The target is the small subunit of nitrite reductase (NAD(P)H) from Pseudomonadota.

Target sequence: MTEWVKVCSKSELPDDSGVGALVHGHQIALFYQAELDRVFAIDNHDPVMDANVICHGIIGDLKGQWVVASPLLKQHYNLETGQCLEKSELRLRVWPVRVCQDQIEVQWAGA

Starting nanobody, numbered sequentially rather than by an antibody scheme: QVQLQESGGGLVQAGGSLRLSCAASGTLSNVLLMGWYRQAPGKEREFVAAIFRDGFTVYADSVKGRFTISRDNAKNTVYLQMNSLKPEDTAVYYCAVEKPTRRGGETDEYWGQGTQVTVSS

Here is the predicted structure of the unmutated complex.
């Protein structure tokens, strides 16, 4: 079933990179965008690199989409849908996220 | 602007070791990562190893356990220690630095000229 899982405090999210978090054994990358006052949660695993590196990526606004650029291989993933902009067959999982009393929570639905 | 110079390549017998160095000049205060890539003749350039700003390291599966990336921040230098070398490690090895930009999740990439590594059997 679904649940909201506490992950970290909002103050633990750096402005210039993401944070990796472990939720039920699954690595999730969290990003905070200050102008929107919004947190994004996306799979930390980059299938192109076969490595948990998304949290080391750079977020930005690309043609009206907020994306994360995966390091090394330069894939851009939409932070709301997970869709890879360069390779239409690739999509990362994304999770609903909320802030409750300075705590970041991710909605976990299970595998 | 960043300039990168690789050194330490050469000819070595299988099972041997080499240590590559990449000296950087210019502004490195906000780098995202420093890393090594390689390209064998007739093949695409492939990722070898990277070290991130926070010290986290990533390796290609083909080199895991044999290669070690490290960094000396005081000298603006990244190293690749290559042990147990195999003929399939033969390639030109390139040092790269990635720095973030303010544009849409983009990075600036800086590449060295490459250093040849040849592993004979």
């Amino acid at each position: 079933m679904t649940e909201w899982v506490k992950v970290c405090s909002k103050s633990e999210l750096p402005d210039d990179s993401g944070v990796g978090a472990l939720v039920h054994g699954h690595q999730i990358a969290l990003f905070y965008q200050a102008e929107l006052d919004r947190v994004f949660a996306i799979d930390n695993h980059d299938p192109v690199m076969d490595a948990n590196v998304i949290c080391h990526g750079i977020i930005g606004d690309l043609k009206g989409q907020w994306v994360v650029a995966s390091p090394l291989l330069k894939q851009h993933y939409n932070l709301e849908t997970g869709q890879c902009l360069e390779k239409s067959e690739l999509r990362l999982r994304v999770w609903p996220v909320r802030v409750c009393q300075d705590q970041i929570e991710v909605q976990w639905a299970g595998a | 602007q960043v300039q990168l110079q690789e050194s330490g390549g050469g000819l070595v017998q299988a099972g041997g070791s080499l240590r590559l160095s990449c000296a950087a000049s210019g502004t490195l205060s906000n780098v995202l990562l420093m890393g090594w890539y390689r390209q064998a003749p007739g093949k695409e350039r492939e990722f070898v190893a990277a070290i991130f700003r926070d010290g986290f390291t990533v390796y290609a599966d083909s080199v895991k356990g044999r290669f070690t990336i490290s960094r000396d921040n005081a000298k603006n230098t990244v190293y690749l220690q290559m042990n147990s070398l195999k003929p399939e490690d033969t390639a030109v090895y390139y040092c790269a630095v990635e720095k973030p930009t303010r544009r849409g999740g983009e990075t600036d990439e800086y590449w060295g000229q490459g250093t040849q590594v040849t592993v004979s059997s």

Every structure and binding outcome here comes from computation, and none has been measured.

In round 1, the F56W change in the binder's CDR2 is predicted to hurt binding. Tryptophan is a bulkier aromatic than phenylalanine, but neither version of the nanobody can be placed reliably on the target, so no contact explains the result. The starting design remains the baseline, the best design so far, to which the next substitution is applied.

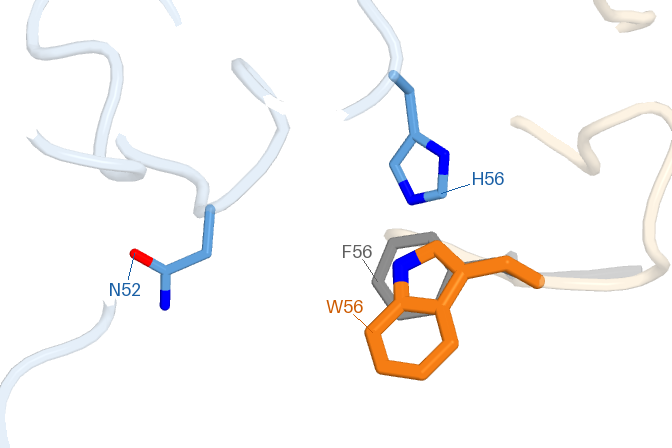
F56W near target N52 and H56, with the old side chain in gray, the new one in orange and target residues in blue. Dashes in these pictures mark polar contacts in a single prediction; the text follows the consensus of the predictions, so the two can differ.

In round 2, R53K in CDR2 does not appreciably alter predicted binding. Lysine keeps the positive charge of arginine, so the exchange is conservative. The binder's position is still uncertain, which leaves no contacts to compare, and R53 stays.

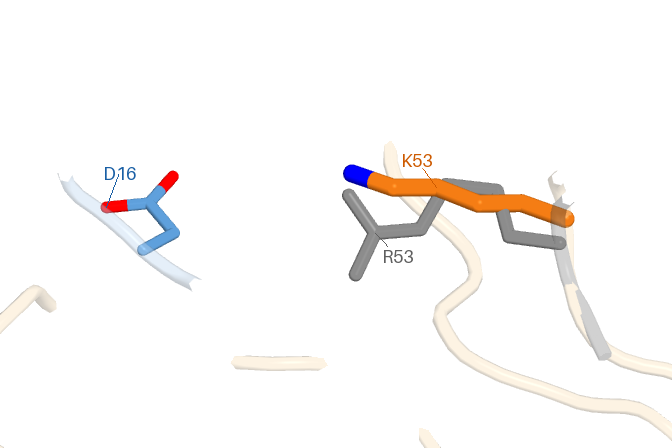
R53K in the binder, shown with target D16.

In round 3, the binder is altered by L33W in CDR1. Its predicted grip on the target is thereby tightened. With leucine the complex has no dependable arrangement, whereas with tryptophan it has one, in which W33 rests against L72 in a target loop. The broad indole ring plausibly gives that hydrophobic side chain a surface to settle on. L33W joins the baseline.

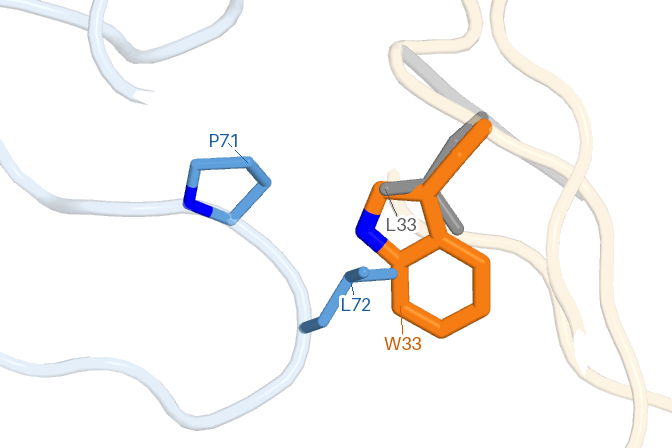
L33W beside target P71 and L72.

Here's the takeaway for F52W in round 4: predicted binding deteriorates. In the baseline, this CDR2 phenylalanine nestles among target V53, P71 and L72 in the loops and H56 in a helix. With tryptophan, the placement of the binder becomes uncertain again, suggesting that the larger ring does not fit this niche. F52 stays.

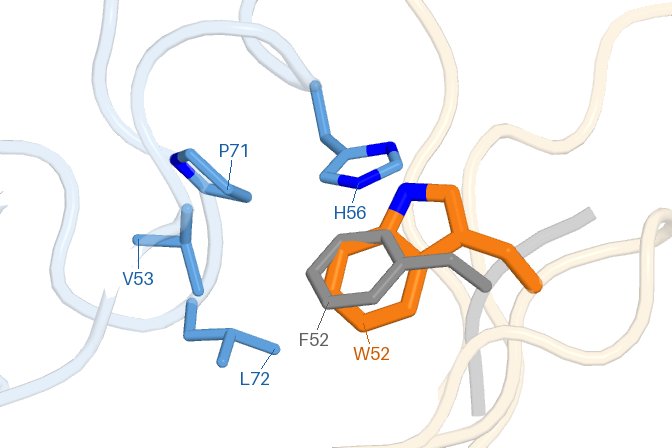
F52W among target V53, H56, P71 and L72.

When V58S is introduced into the baseline in round 5, modelled binding is greatly weakened. The binder's V58, in CDR2, lies against target A51 and L72, while the serine version has no reliable docking. A small polar side chain probably cannot supply the nonpolar cover that valine gives these residues, and V58 is retained.

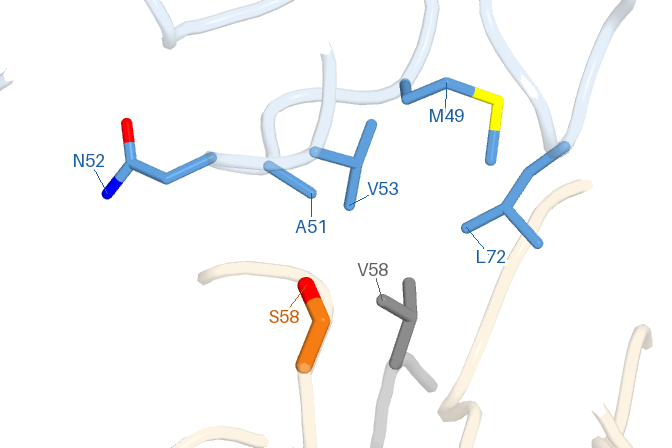
V58S with target M49, A51, N52, V53 and L72.

With F56M in round 6, the modelled association with the target seems to hold. Methionine leans on target H56 as phenylalanine does, although the hydrogen bond from binder D54 to that histidine is lost. A flexible hydrophobic chain can apparently stand in for the ring here, but it brings no gain, so the baseline keeps F56.

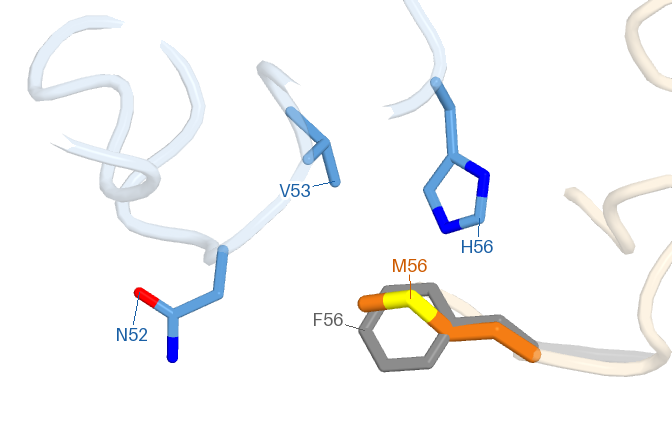
F56M near target N52, V53 and H56.

In round 7, the F52N change is predicted to hurt binding badly. The phenylalanine's contacts with target V53, H56, P71 and L72 give way to a complex with no trustworthy arrangement. Asparagine is smaller and polar, likely a poor match for this mostly nonpolar niche. The baseline is unchanged.

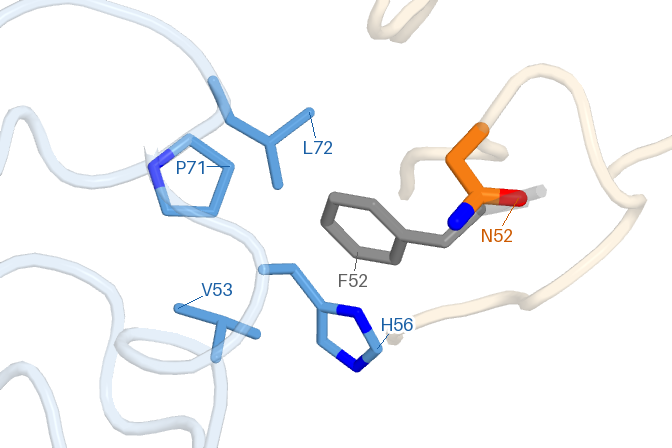
F52N among target V53, H56, P71 and L72.

In round 8, G105P in CDR3 boosts predicted binding. Glycine only grazes target I58, I59, G60 and A69, whereas proline sits against G60, V67 and H76 on the target's strands. Its ring adds nonpolar surface and may also stiffen the loop, which appears to outweigh a lost contact between binder P100 and target I58. The baseline now carries L33W+G105P.

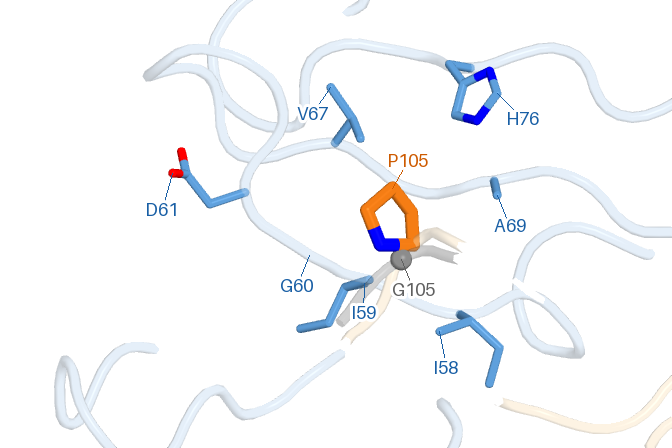
G105P with target I58, I59, G60, D61, V67, A69 and H76.

In round 9, the binder is altered by F52L, and its computed grip is loosened considerably. Leucine still reaches target H56 but gives up V53, P71 and L72, and binder D54 loses its hydrogen bond to the histidine. Hydrophobicity alone seems insufficient at this position, where the flat shape of the phenyl ring probably matters too. F52 is kept.

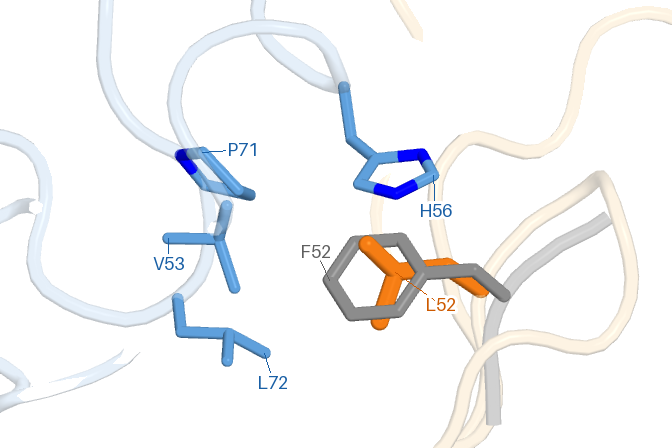
F52L shown with target V53, H56, P71 and L72.

The takeaway for F52H in round 10 is that predicted binding deteriorates sharply. Where phenylalanine lies among target V53, H56, P71 and L72, histidine leaves the binder without a well-defined position. It is flat and aromatic, but also smaller and more polar. Taken with the tryptophan, asparagine and leucine results, this suggests that the niche selects for size, shape and nonpolar character together. The baseline stands.

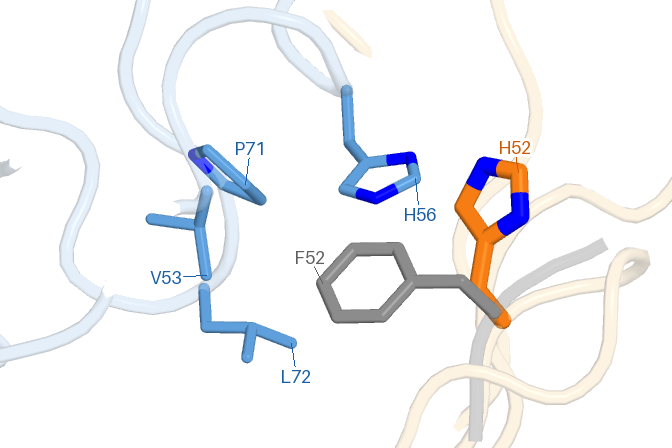
F52H beside target V53, H56, P71 and L72.

When E109R is introduced into the baseline in round 11, predicted binding is improved. This CDR3 glutamate lies against target K74 and forms a salt bridge with it. Arginine instead hydrogen bonds to the backbone of target P71 and L72, while binder T107 gains a hydrogen bond to K74. Arginine's long reach and donor groups suit backbone carbonyls, and the new bonds seem to more than repay the lost salt bridge. The baseline becomes L33W+G105P+E109R.

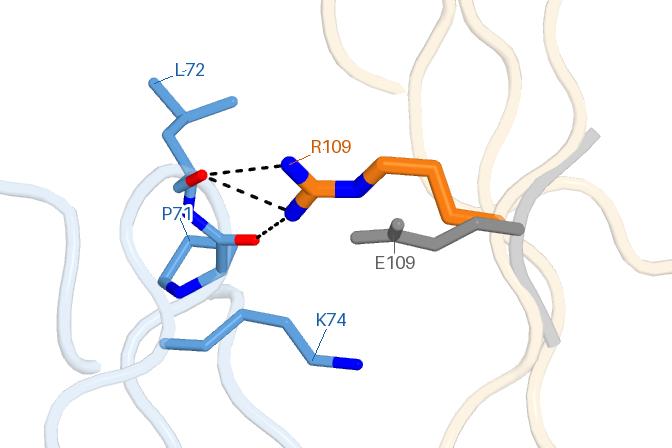
E109R near target P71, L72 and K74.

With E98D in round 12, the computed association seems to hold. Both glutamate and the shorter aspartate at this CDR3 position only brush target P71 and K74. The charge is preserved and there is little contact to disturb, which may explain the indifference. E98 stays.

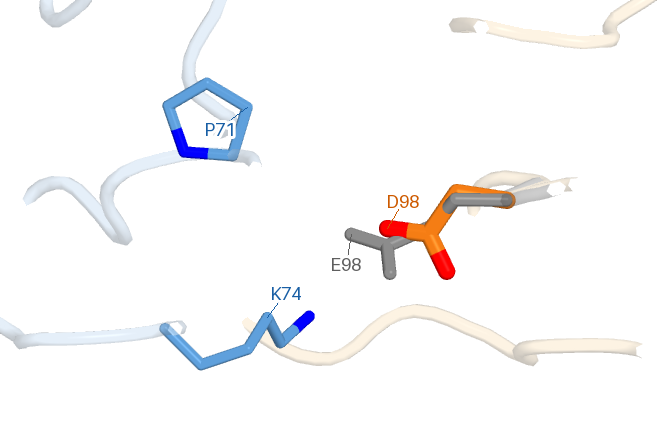
E98D with target P71 and K74.

In round 13, the L32F change in CDR1 hurts predicted binding severely. Either side chain touches target I58, so the visible losses lie elsewhere: binder F52 parts from target V53, binder V58 parts from target A51, and R109 loses its hydrogen bond to the backbone of target P71. The larger ring may nudge the whole binder out of register. The baseline retains L32.

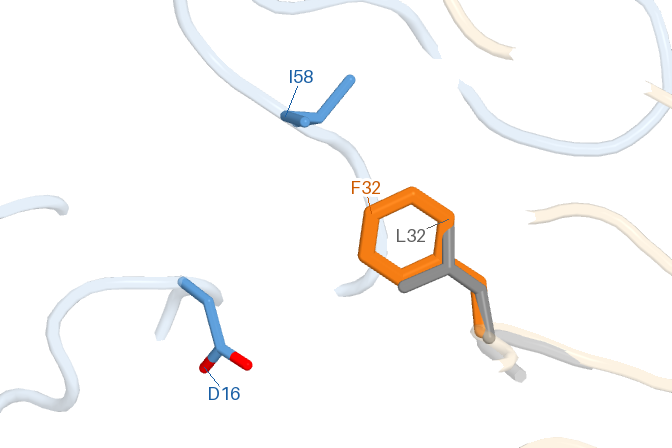
L32F shown with target D16 and I58.

In round 14, F56Y makes no real difference to modelled binding. Tyrosine keeps the contact with target H56, extends it to N52 and V53, and hydrogen bonds to the N52 backbone. Meanwhile binder P105 loses a contact with target L62 that it makes in the current baseline. The gains and the loss may offset each other, and the substitution is not carried forward.

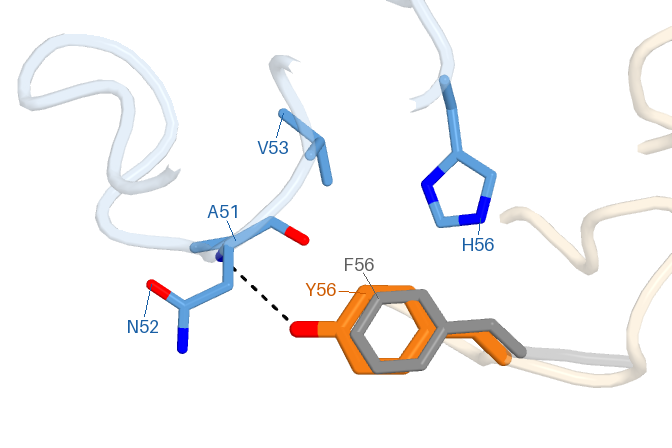
F56Y near target A51, N52, V53 and H56.

In round 15, the binder is altered by G104S in CDR3. Its predicted grip is kept much as it was. Glycine skims the target strand from I58 to D61, while serine hydrogen bonds to the backbone of I59. The neighbouring binder P105 gains target I58 but loses V67 and H76, and binder V58 loses target A51. This looks like a trade of contacts with no net profit, and G104 stays.

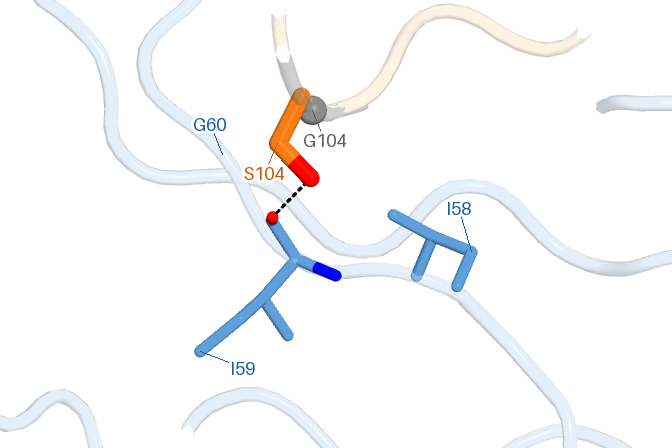
G104S beside target I58, I59 and G60.

Here's the takeaway for D54G in round 16: computed binding deteriorates. This CDR2 aspartate hydrogen bonds to target H56, and glycine makes no lasting contact. The binder also loses the F52 contact with target V53, the V58 contact with target A51 and the R109 bond to the P71 backbone. The aspartate may therefore help to align the wider interface, and it is retained.

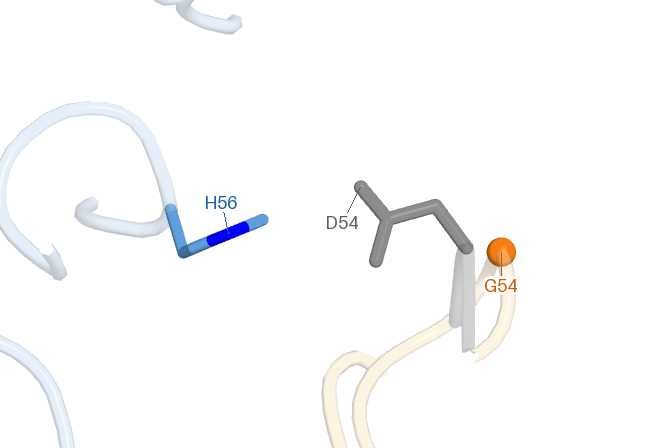
D54G with target H56.

When D54L is introduced into the baseline in round 17, predicted binding is greatly weakened. Leucine cannot make the hydrogen bond to target H56 and finds no stable contact of its own, and the same contacts of binder F52, V58 and R109 disappear as with glycine. Since F56M loses the D54 bond with no clear penalty, that bond is probably only part of the explanation. Aspartate may also support the shape of CDR2, in a spot ill suited to hydrophobic bulk. D54 stays.

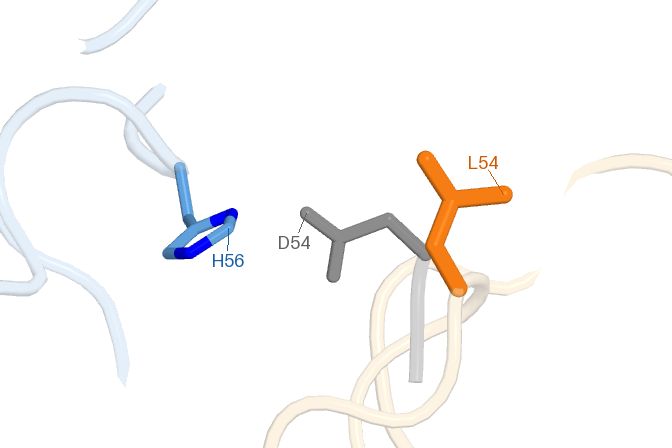
D54L near target H56.

With V31I in round 18, the modelled association seems to hold. Neither side chain at this CDR1 position makes a persistent contact with the target, which likely explains the tolerance. Elsewhere, binder R109 exchanges its hydrogen bond to the backbone of target P71 for packing against L72. The baseline keeps V31.

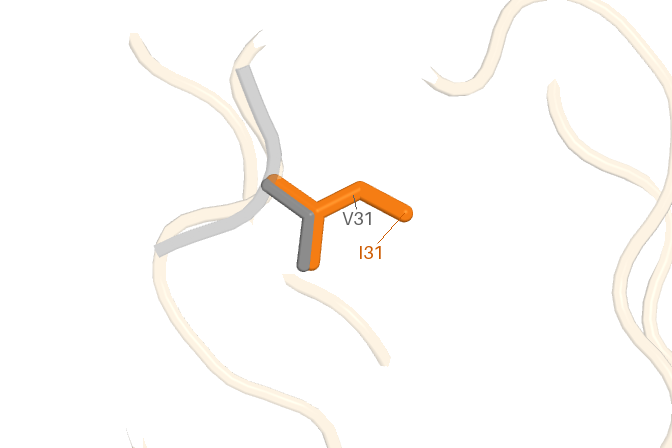
V31I in the binder, with no target residue close enough to be drawn.

The best design overall is L33W+G105P+E109R. It is predicted to bind far better than the starting nanobody, and its interface is modelled with confidence.

Final sequence: QVQLQESGGGLVQAGGSLRLSCAASGTLSNVLWMGWYRQAPGKEREFVAAIFRDGFTVYADSVKGRFTISRDNAKNTVYLQMNSLKPEDTAVYYCAVEKPTRRGPETDRYWGQGTQVTVSS

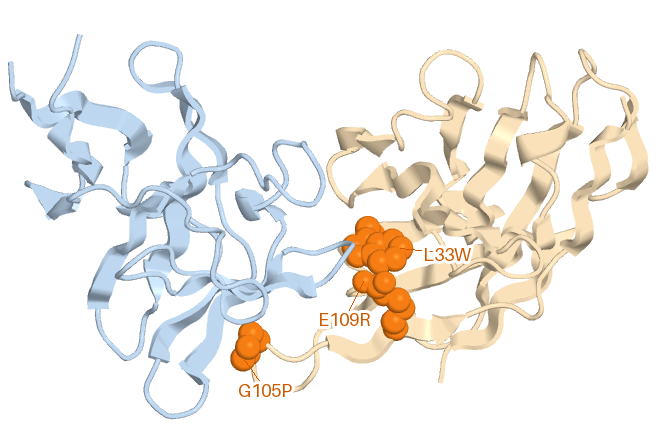
The whole final complex, with the target in pale blue, the binder in pale orange and the side chains of L33W+G105P+E109R as orange spheres.

What the predictions favor against this target is, first, a hydrophobic enclosure for the loop bearing L72. Binder W33, F47, A50, F52 and V58 all gather around that leucine. Position 33 does better with tryptophan, which in the final model also hydrogen bonds to the backbone of target P71. Position 52 prefers phenylalanine to every alternative tried, and position 58 prefers nonpolar valine to serine.

Second, they favor polar groups that fasten the edges of this patch. These are arginine at binder position 109 for the backbone of target P71 and L72, and aspartate at 54 for target H56. Binder Y37 also bonds to the backbone of target L72, and T107 to target K74, although neither is tested by substitution. Third, they favor proline at binder position 105, where its compact ring rests on target G60, L62, V67 and H76.

There is some latitude at binder position 56, where methionine and tyrosine are tolerated, though tryptophan fares worse in the poorly placed starting design. The modest changes at 31, 98 and 104 are also about neutral. The predictions argue against changing the size, shape or polarity of F52, making V58 small and polar, replacing D54 with glycine or leucine, and enlarging L32 to phenylalanine, which keeps its own contact while others across the interface are lost.